User: The target is a 4Fe-4S ferredoxin iron-sulfur binding domain protein from Archaeoglobales: MQNRKKGLKISDHPHLAMPKKVVTVNRFKCAYCGACVSVCKFNANELIETFLQIYEDKCTGCGICVKVCPMGALEVIKCTT

The starting design is a 93-residue minibinder: SIKEEVEKVAEEIDDEGEEIVDDIDKLAKKTKDPKKVIKEARKGVHKIGKKAKTVFKKLDENGELDDELVDKIIDKLKKFNAKIVKIIKKVIG

Predicted starting complex, target first:
């Protein structure tokens, strides 16, 4: 991978990609009710039919969606990439 | 006070939540279209969760986003969400 000096992106700052907390979904447990979408003030969760998309770049790992999930389908994890 | 507002919203979630659950349950008994029931259930979940989100934003802005006040709202949300999921599972099943 060439080291590009023009047009820095977030991916060009490894310390900005250091561990942060994000939410992940266990798709076997999720009932696709939309509870996690309804409570997120950063709009980091989107429900498309029966697919829950979590946008890691918007998610702060606050855990409110984890707490309101009636199925225990969500978990806060450390993002190491 | 924000503490009184939290208790008021928790009560509203209970009251409005019961009404929504009844409405969705009645719809589920009247229709054979699971997509219609799921759509209305998601609308209800959004309406109720948005009330909580508004309070969570106010708690955060005041530096009062503590676990005790948040948990009062979360307990009510989780119970409501569980009832809705029960209906969803019944119509998919």
């Amino acid at each position: 991978m060439q080291n590009r000096k023009k047009g820095l992106k977030i991916s060009d700052h490894p310390h900005l990609a250091m561990p942060k907390k994000v939410v992940t979904v266990n798709r076997f447990k999720c009932a696709y009710c939309g509870a996690c979408v309804s409570v997120c003030k950063f709009n980091a969760n989107e429900l498309i039919e029966t697919f829950l998309q979590i946008y890691e770049d918007k998610c702060t790992g606050c855990g409110i969606c984890v707490k309101v999930c009636p199925m225990g389908a969500l978990e806060v994890i450390k993002c190491t990439t | 006070s924000i503490k009184e507002e939290v208790e008021k919203v928790a009560e509203e979630i209970d009251d409005e939540g019961e009404e929504i659950v009844d409405d969705i349950d009645k719809l589920a008994k009247k229709t054979k279209d699971p997509k219609k029931v799921i759509k209305e259930a998601r609308k209800g979940v959004h309406k109720i969760g948005k009330k909580a989100k508004t309070v969570f934003k106010k708690l955060d802005e005041n530096g009062e986003l503590d676990d005790e006040l948040v948990d009062k709202i979360i307990d009510k949300l989780k119970k409501f969400n569980a009832k809705i999921v029960k209906i969803i599972k019944k119509v998919i099943g």

Where do they meet?

Expert: Binder helices 2 and 3 cover a largely nonpolar patch around target A31 to A35, V39, I64 and V68 to M71, with target K41 and K67 alongside. Structures and binding changes here are computed, not measured, reflecting how a model judges each variant's interface.

User: In the opening round, does the K78R/N81Q variant hold the target more tightly?

Expert: Seemingly not; its predicted grip loosens sharply. In helix 3, binder K78 skims target K67 to P70, while binder N81 touches target A35 and P70 and hydrogen-bonds to the target's V68 backbone. The variant cannot be placed reliably, so its contacts are unknown. The starting design remains the working design.

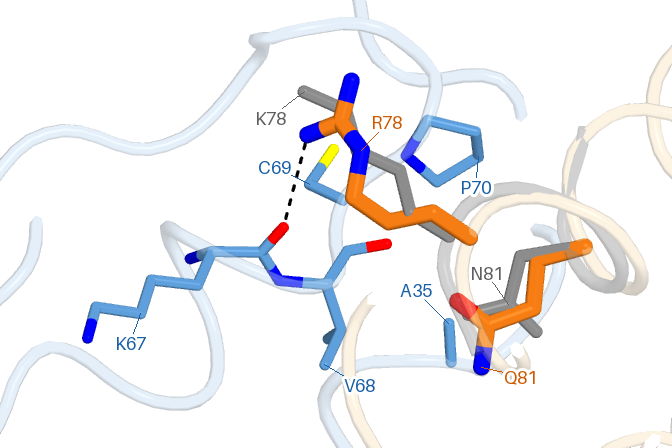
K78R/N81Q near target A35 and K67 to P70, with old side chains gray, new ones orange and target residues blue. The close-ups each come from a single predicted structure, whose polar contacts are dashed; some don't hold up in repeat predictions, and the text doesn't count them.

User: Which way does R42Q/K57I shift affinity?

Expert: Upward; predicted affinity rises, and both helix 2 replacements are kept. Like arginine, binder Q42 hydrogen-bonds to the backbone of target Y32 and E49 and rests on target L47. Binder I57 inherits the contact with target K41. Removing positive charge, especially beside that lysine, may help.

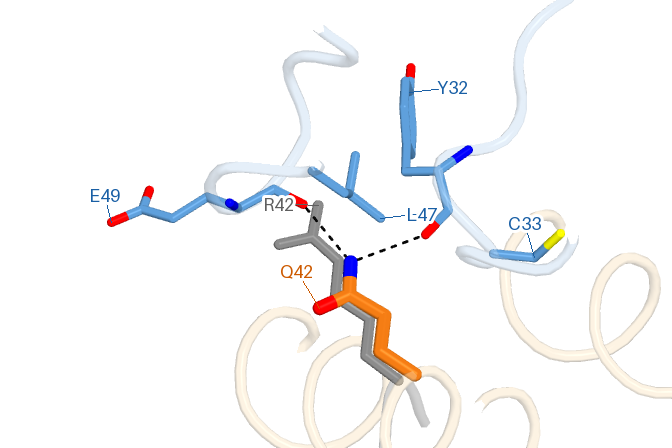
R42Q beside target Y32, L47 and E49.

User: Is G49F/K53L an upgrade?

Expert: No, a large predicted downgrade. In helix 2, binder G49 only grazes target S38 and V39; phenylalanine presses on both, plus target A35 and V68. Leucine retains binder K53's contacts with target V39 and K41. Binder V45 loses target G34, so the ring may wedge the surfaces apart.

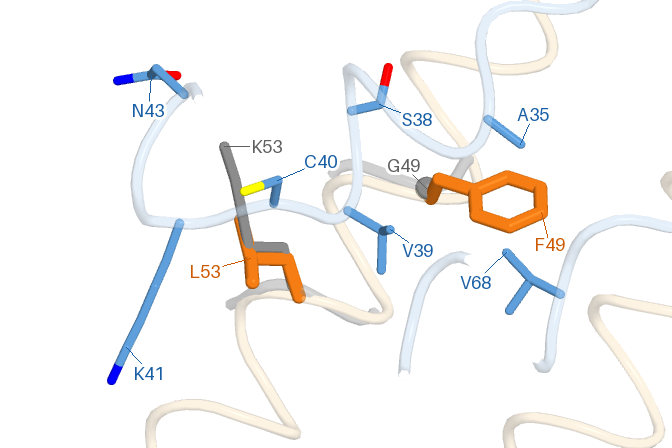
G49F/K53L among target A35, S38, V39, K41 and V68.

User: Does H46F/I74A make a better or worse binder?

Expert: Neither; predicted binding stays comparable, and the pair is left behind. Binder H46 brushes target S38, whereas phenylalanine covers target G34, V37 and S38 without evident benefit. Binder A74 still reaches target K67, suggesting isoleucine's bulk is dispensable.

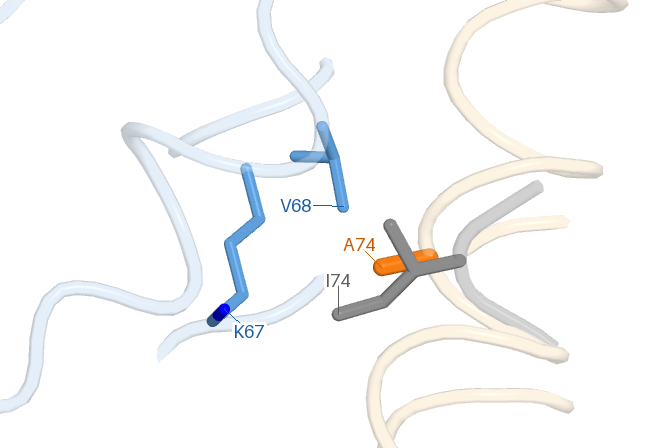
I74A beside target K67 and V68.

User: Is V70T/D71S predicted to strengthen or weaken binding?

Expert: It is predicted to strengthen it, so both join the working design. Binder position 70 stays off the target, and serine gives up binder D71's now faint contact with target K67. Binder K53 gains target C40, but the contacts offer no clear explanation.

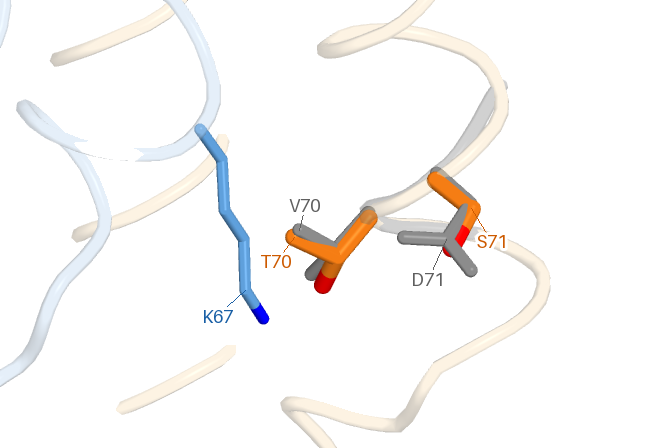
V70T/D71S near target K67.

User: How does Q42R/G49L stack up against the working design?

Expert: Far behind it in predicted binding. Arginine keeps glutamine's contacts. Leucine fills the space at binder G49, meeting target A35, S38, V39 and V68, while binder V45 loses target C33 and G34. That echoes G49F and suggests crowding, though arginine may contribute.

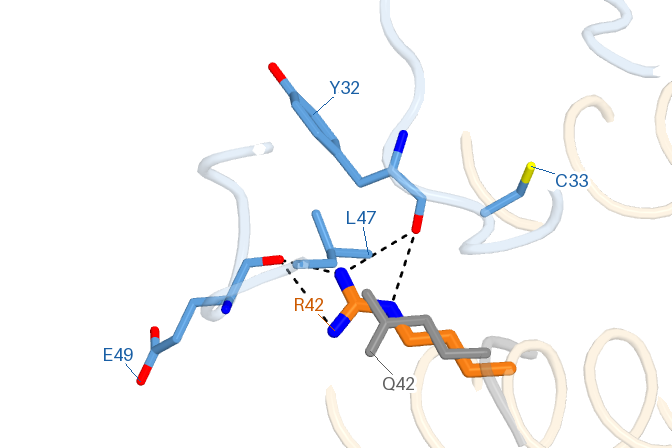
Q42R beside target Y32, L47 and E49.

User: Does Q42M/K53F grip more tightly?

Expert: Seemingly not; the predicted grip is much looser, with no dependable pose to inspect. Methionine cannot make binder Q42's side-chain hydrogen bonds, and phenylalanine puts a rigid ring where flexible binder K53 lies along target V39 to K41. Either could be responsible.

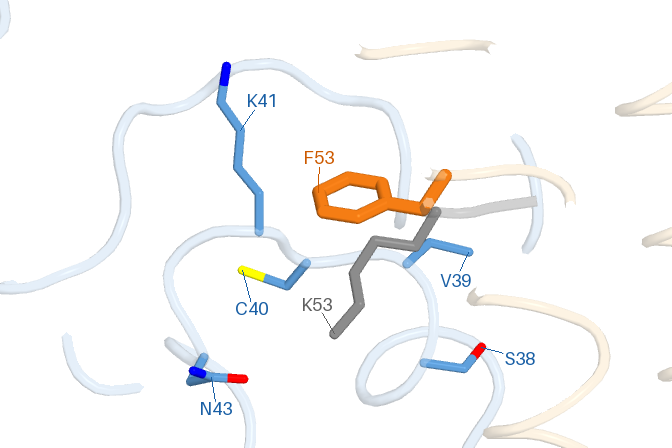
K53F near target V39, C40 and K41.

User: Where does E4D/K8D move affinity?

Expert: In neither direction; affinity is likely unchanged. Both positions sit in helix 1, off the target before and after. Elsewhere, binder D66 gains a salt bridge to target K67 without apparent benefit. The working design stands.

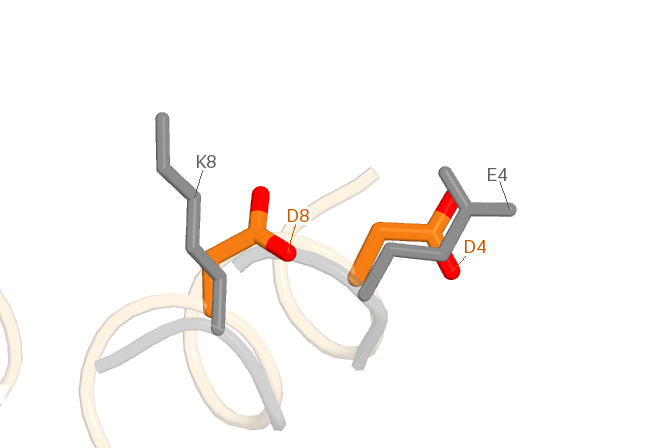
E4D/K8D, with no target residue close enough to draw.

User: Would I74N/K78R be an upgrade?

Expert: No, a predicted downgrade. Polar asparagine keeps binder I74's contact with target K67 but loses nonpolar target V68. Arginine leaves lysine's place on target P70, touching target V68 and hydrogen-bonding to the target's K67 backbone. Binder V85 also loses target P70, so weaker coverage of that proline may matter.

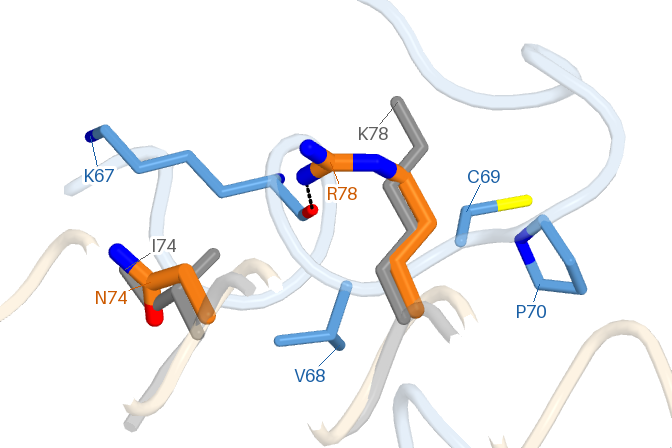
I74N/K78R beside target K67, V68 and P70.

User: Is the binder better or worse with K50Y/F56V?

Expert: Worse, by prediction. In helix 2, binder position 50 only skims target S38 as lysine or tyrosine. Binder F56 leans on target I64, which valine cannot reach. Losing that hydrophobic contact is the likelier cost.

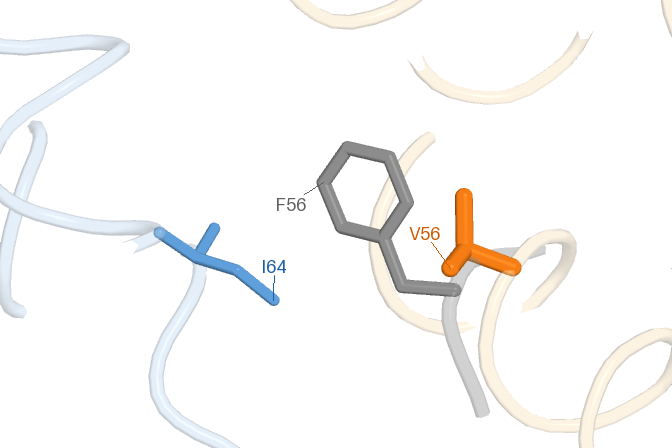
F56V near target I64.

User: Should I84V/K90D strengthen or weaken binding?

Expert: Neither; predicted binding stays about the same. These helix 3 positions have no lasting target contact in either form, which may be why even a charge reversal is tolerated. The pair is not kept.

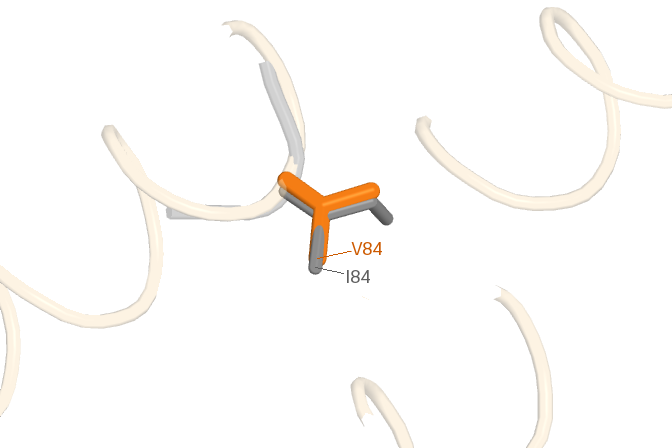
I84V, with no target residue close enough to draw.

User: How does I74A/N81A compare with the working design?

Expert: It comes out ahead in predicted binding, and both are kept. Binder position 74 now just grazes target K67 and V68. Binder A81 retains target P70 but gives up target A35 and asparagine's hydrogen bond. Meanwhile, binder F56 gains target V39, binder L65 gains target I64, and binder K53 hydrogen-bonds to the target's C40 backbone. Smaller side chains may let the helices settle more favorably.

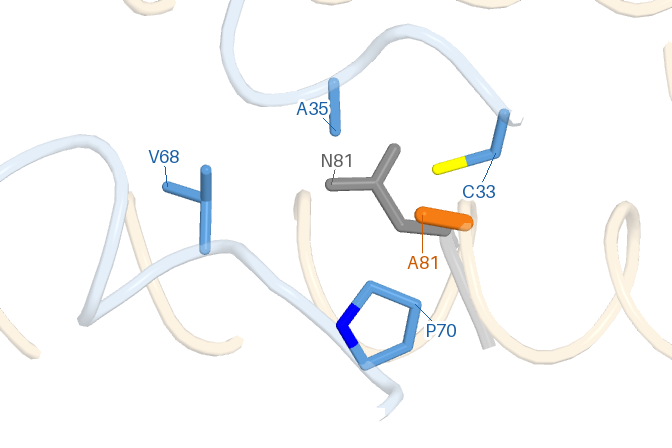
N81A among target A35, V68 and P70.

User: Does D67E/I92M hold on more tightly?

Expert: Seemingly not; the predicted grip stays similar, and neither is adopted. Binder D67 has no steady partner, whereas the longer glutamate forms a salt bridge with target K67. Methionine loses binder I92's contact with target Y32. The effects may cancel, or both may be minor.

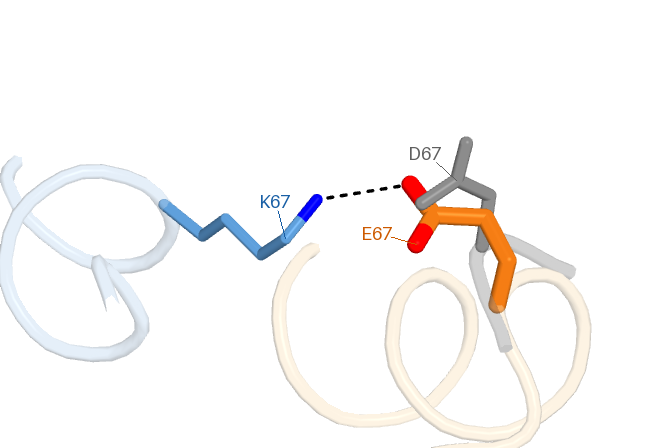
The binder's D67E beside target K67.

User: In which direction does A74F/A81P shift affinity?

Expert: Downward; predicted affinity drops steeply. Binder F74 spreads over target I64, K67 and V68, and binder P81 touches target A35 as well as P70. Yet binder V45 loses target C33 and G34. Proline may distort helix 3, and the added bulk may undo the fit.

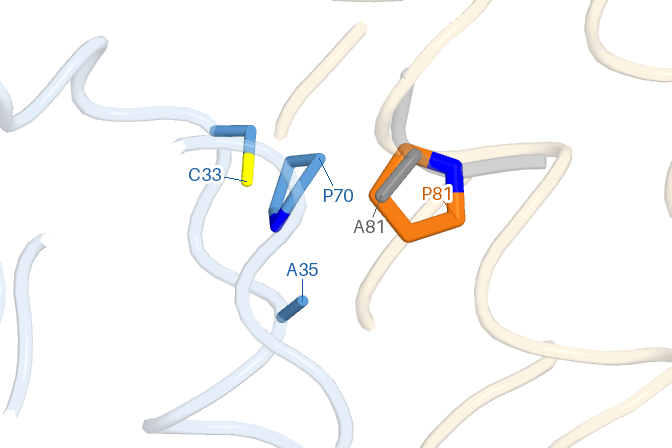
A81P beside target A35 and P70.

User: Is F56I/L77W an upgrade?

Expert: No, a large predicted downgrade. Isoleucine keeps binder F56's contacts with target V39 and I64 but loses target V68. Binder L77 rests on target V68 alone; tryptophan adds target A35, S38 and V39, hydrogen-bonding to the target's A35 backbone. Large residues at binder position 49 meet this same patch, suggesting little spare room.

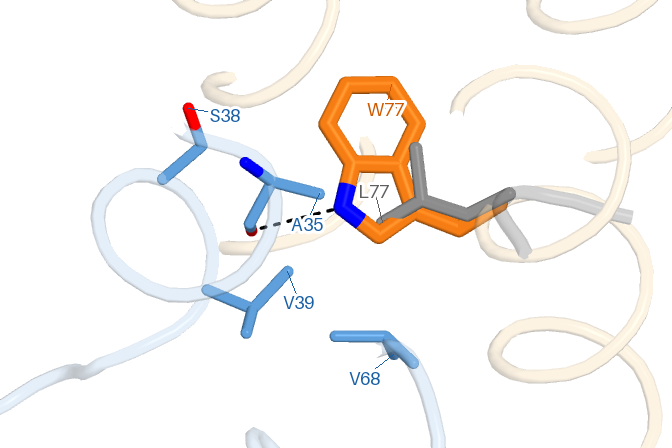
L77W among target A35, S38, V39 and V68.

User: Does I57T/K89A leave a better or worse binder?

Expert: Neither; predicted binding is comparable. Threonine loosens binder I57's contact with target K41, and alanine drops binder K89's with target M71. Both contacts look dispensable, though the working design stays unchanged.

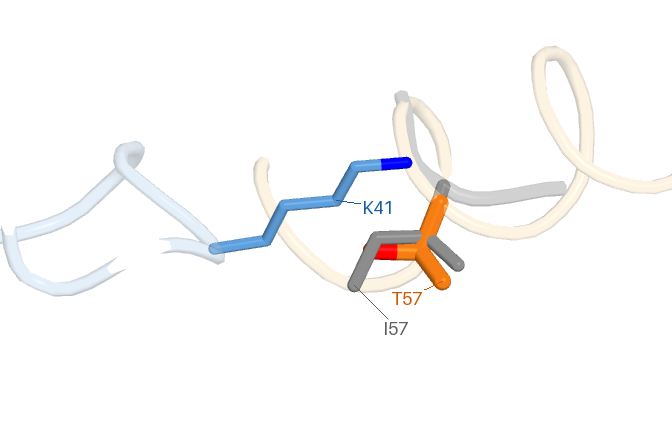
I57T beside target K41.

User: Is Q42R/I57K expected to strengthen or weaken binding?

Expert: It is expected to weaken it. Both starting residues return with the same direct partners, while binder I38 and I88 lose target Y32. This mirrors the earlier gain and fits a preference for neutral side chains, without showing which position matters more.

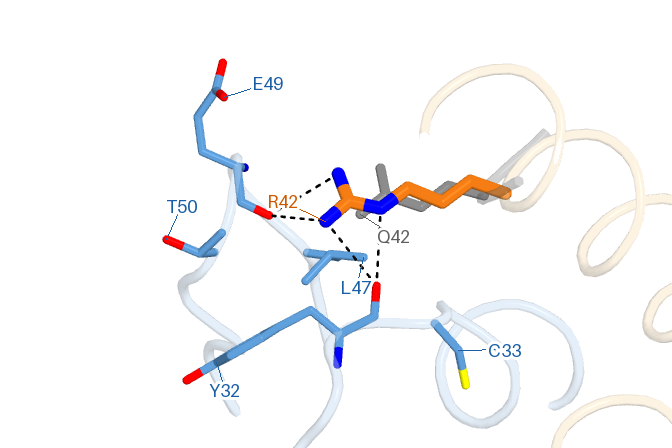
Q42R beside target Y32, L47 and E49.

User: How does K53Q/V85W stack up against the working design?

Expert: Far behind it in predicted binding. Glutamine keeps binder K53's hydrogen bond and its contact with target V39, but loses target K41. Binder V85 nestles among target A31, C33 and M71; tryptophan loses target C33, perhaps being too large to sit there.

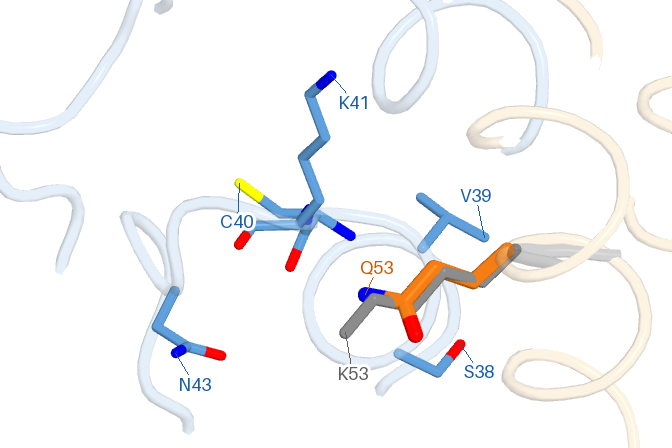
K53Q near target V39, C40 and K41.

User: Does K78E/A81E hold the target more tightly?

Expert: Seemingly not; the predicted grip loosens greatly. Binder E78 keeps lysine's contacts with target V68 and P70 but loses target C69. Binder E81 reaches target A35 as well as P70, placing a charge against nonpolar residues, which is probably costly.

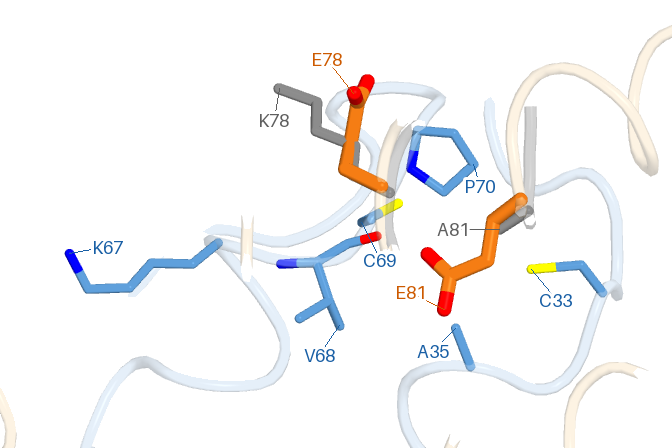
K78E/A81E among target A35 and V68 to P70.

User: Which design is best overall?

Expert: The one carrying R42Q/K57I/V70T/D71S/I74A/N81A. It has a confidently modelled interface and far better predicted binding than the start: SIKEEVEKVAEEIDDEGEEIVDDIDKLAKKTKDPKKVIKEAQKGVHKIGKKAKTVFIKLDENGELDDELTSKIADKLKKFAAKIVKIIKKVIG

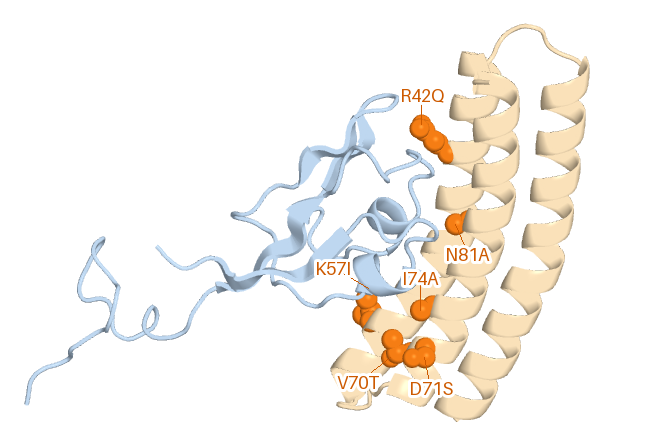
The final complex, with the target pale blue, the binder pale orange and side chains that differ from the start as orange spheres.

User: What does this target want from a binder?

Expert: The predictions favor a close, mostly hydrophobic fit, though paired replacements leave individual roles inferred. On binder helix 2, they favor neutral Q42 hydrogen-bonding to the backbone of target Y32 and E49, V45 against target C33 to A35, and aromatic F56 across target V39, I64 and V68. Around target K41, they favor long, flexible binder K53 and an uncharged binder position 57, with binder D60 supplying a salt bridge.

On binder helix 3, they favor medium-sized L77 on target V68, K78 along target V68 to P70, and compact V85 by target A31, C33 and M71. Small polar residues suit binder positions 70 and 71, for unclear reasons.

Binder G49, A74 and A81 are best left small. Variants with bulk at binder positions 49, 77 or 85, or with glutamine, glutamate or proline at 81, all fare much worse in the predictions, often despite touching more of the target.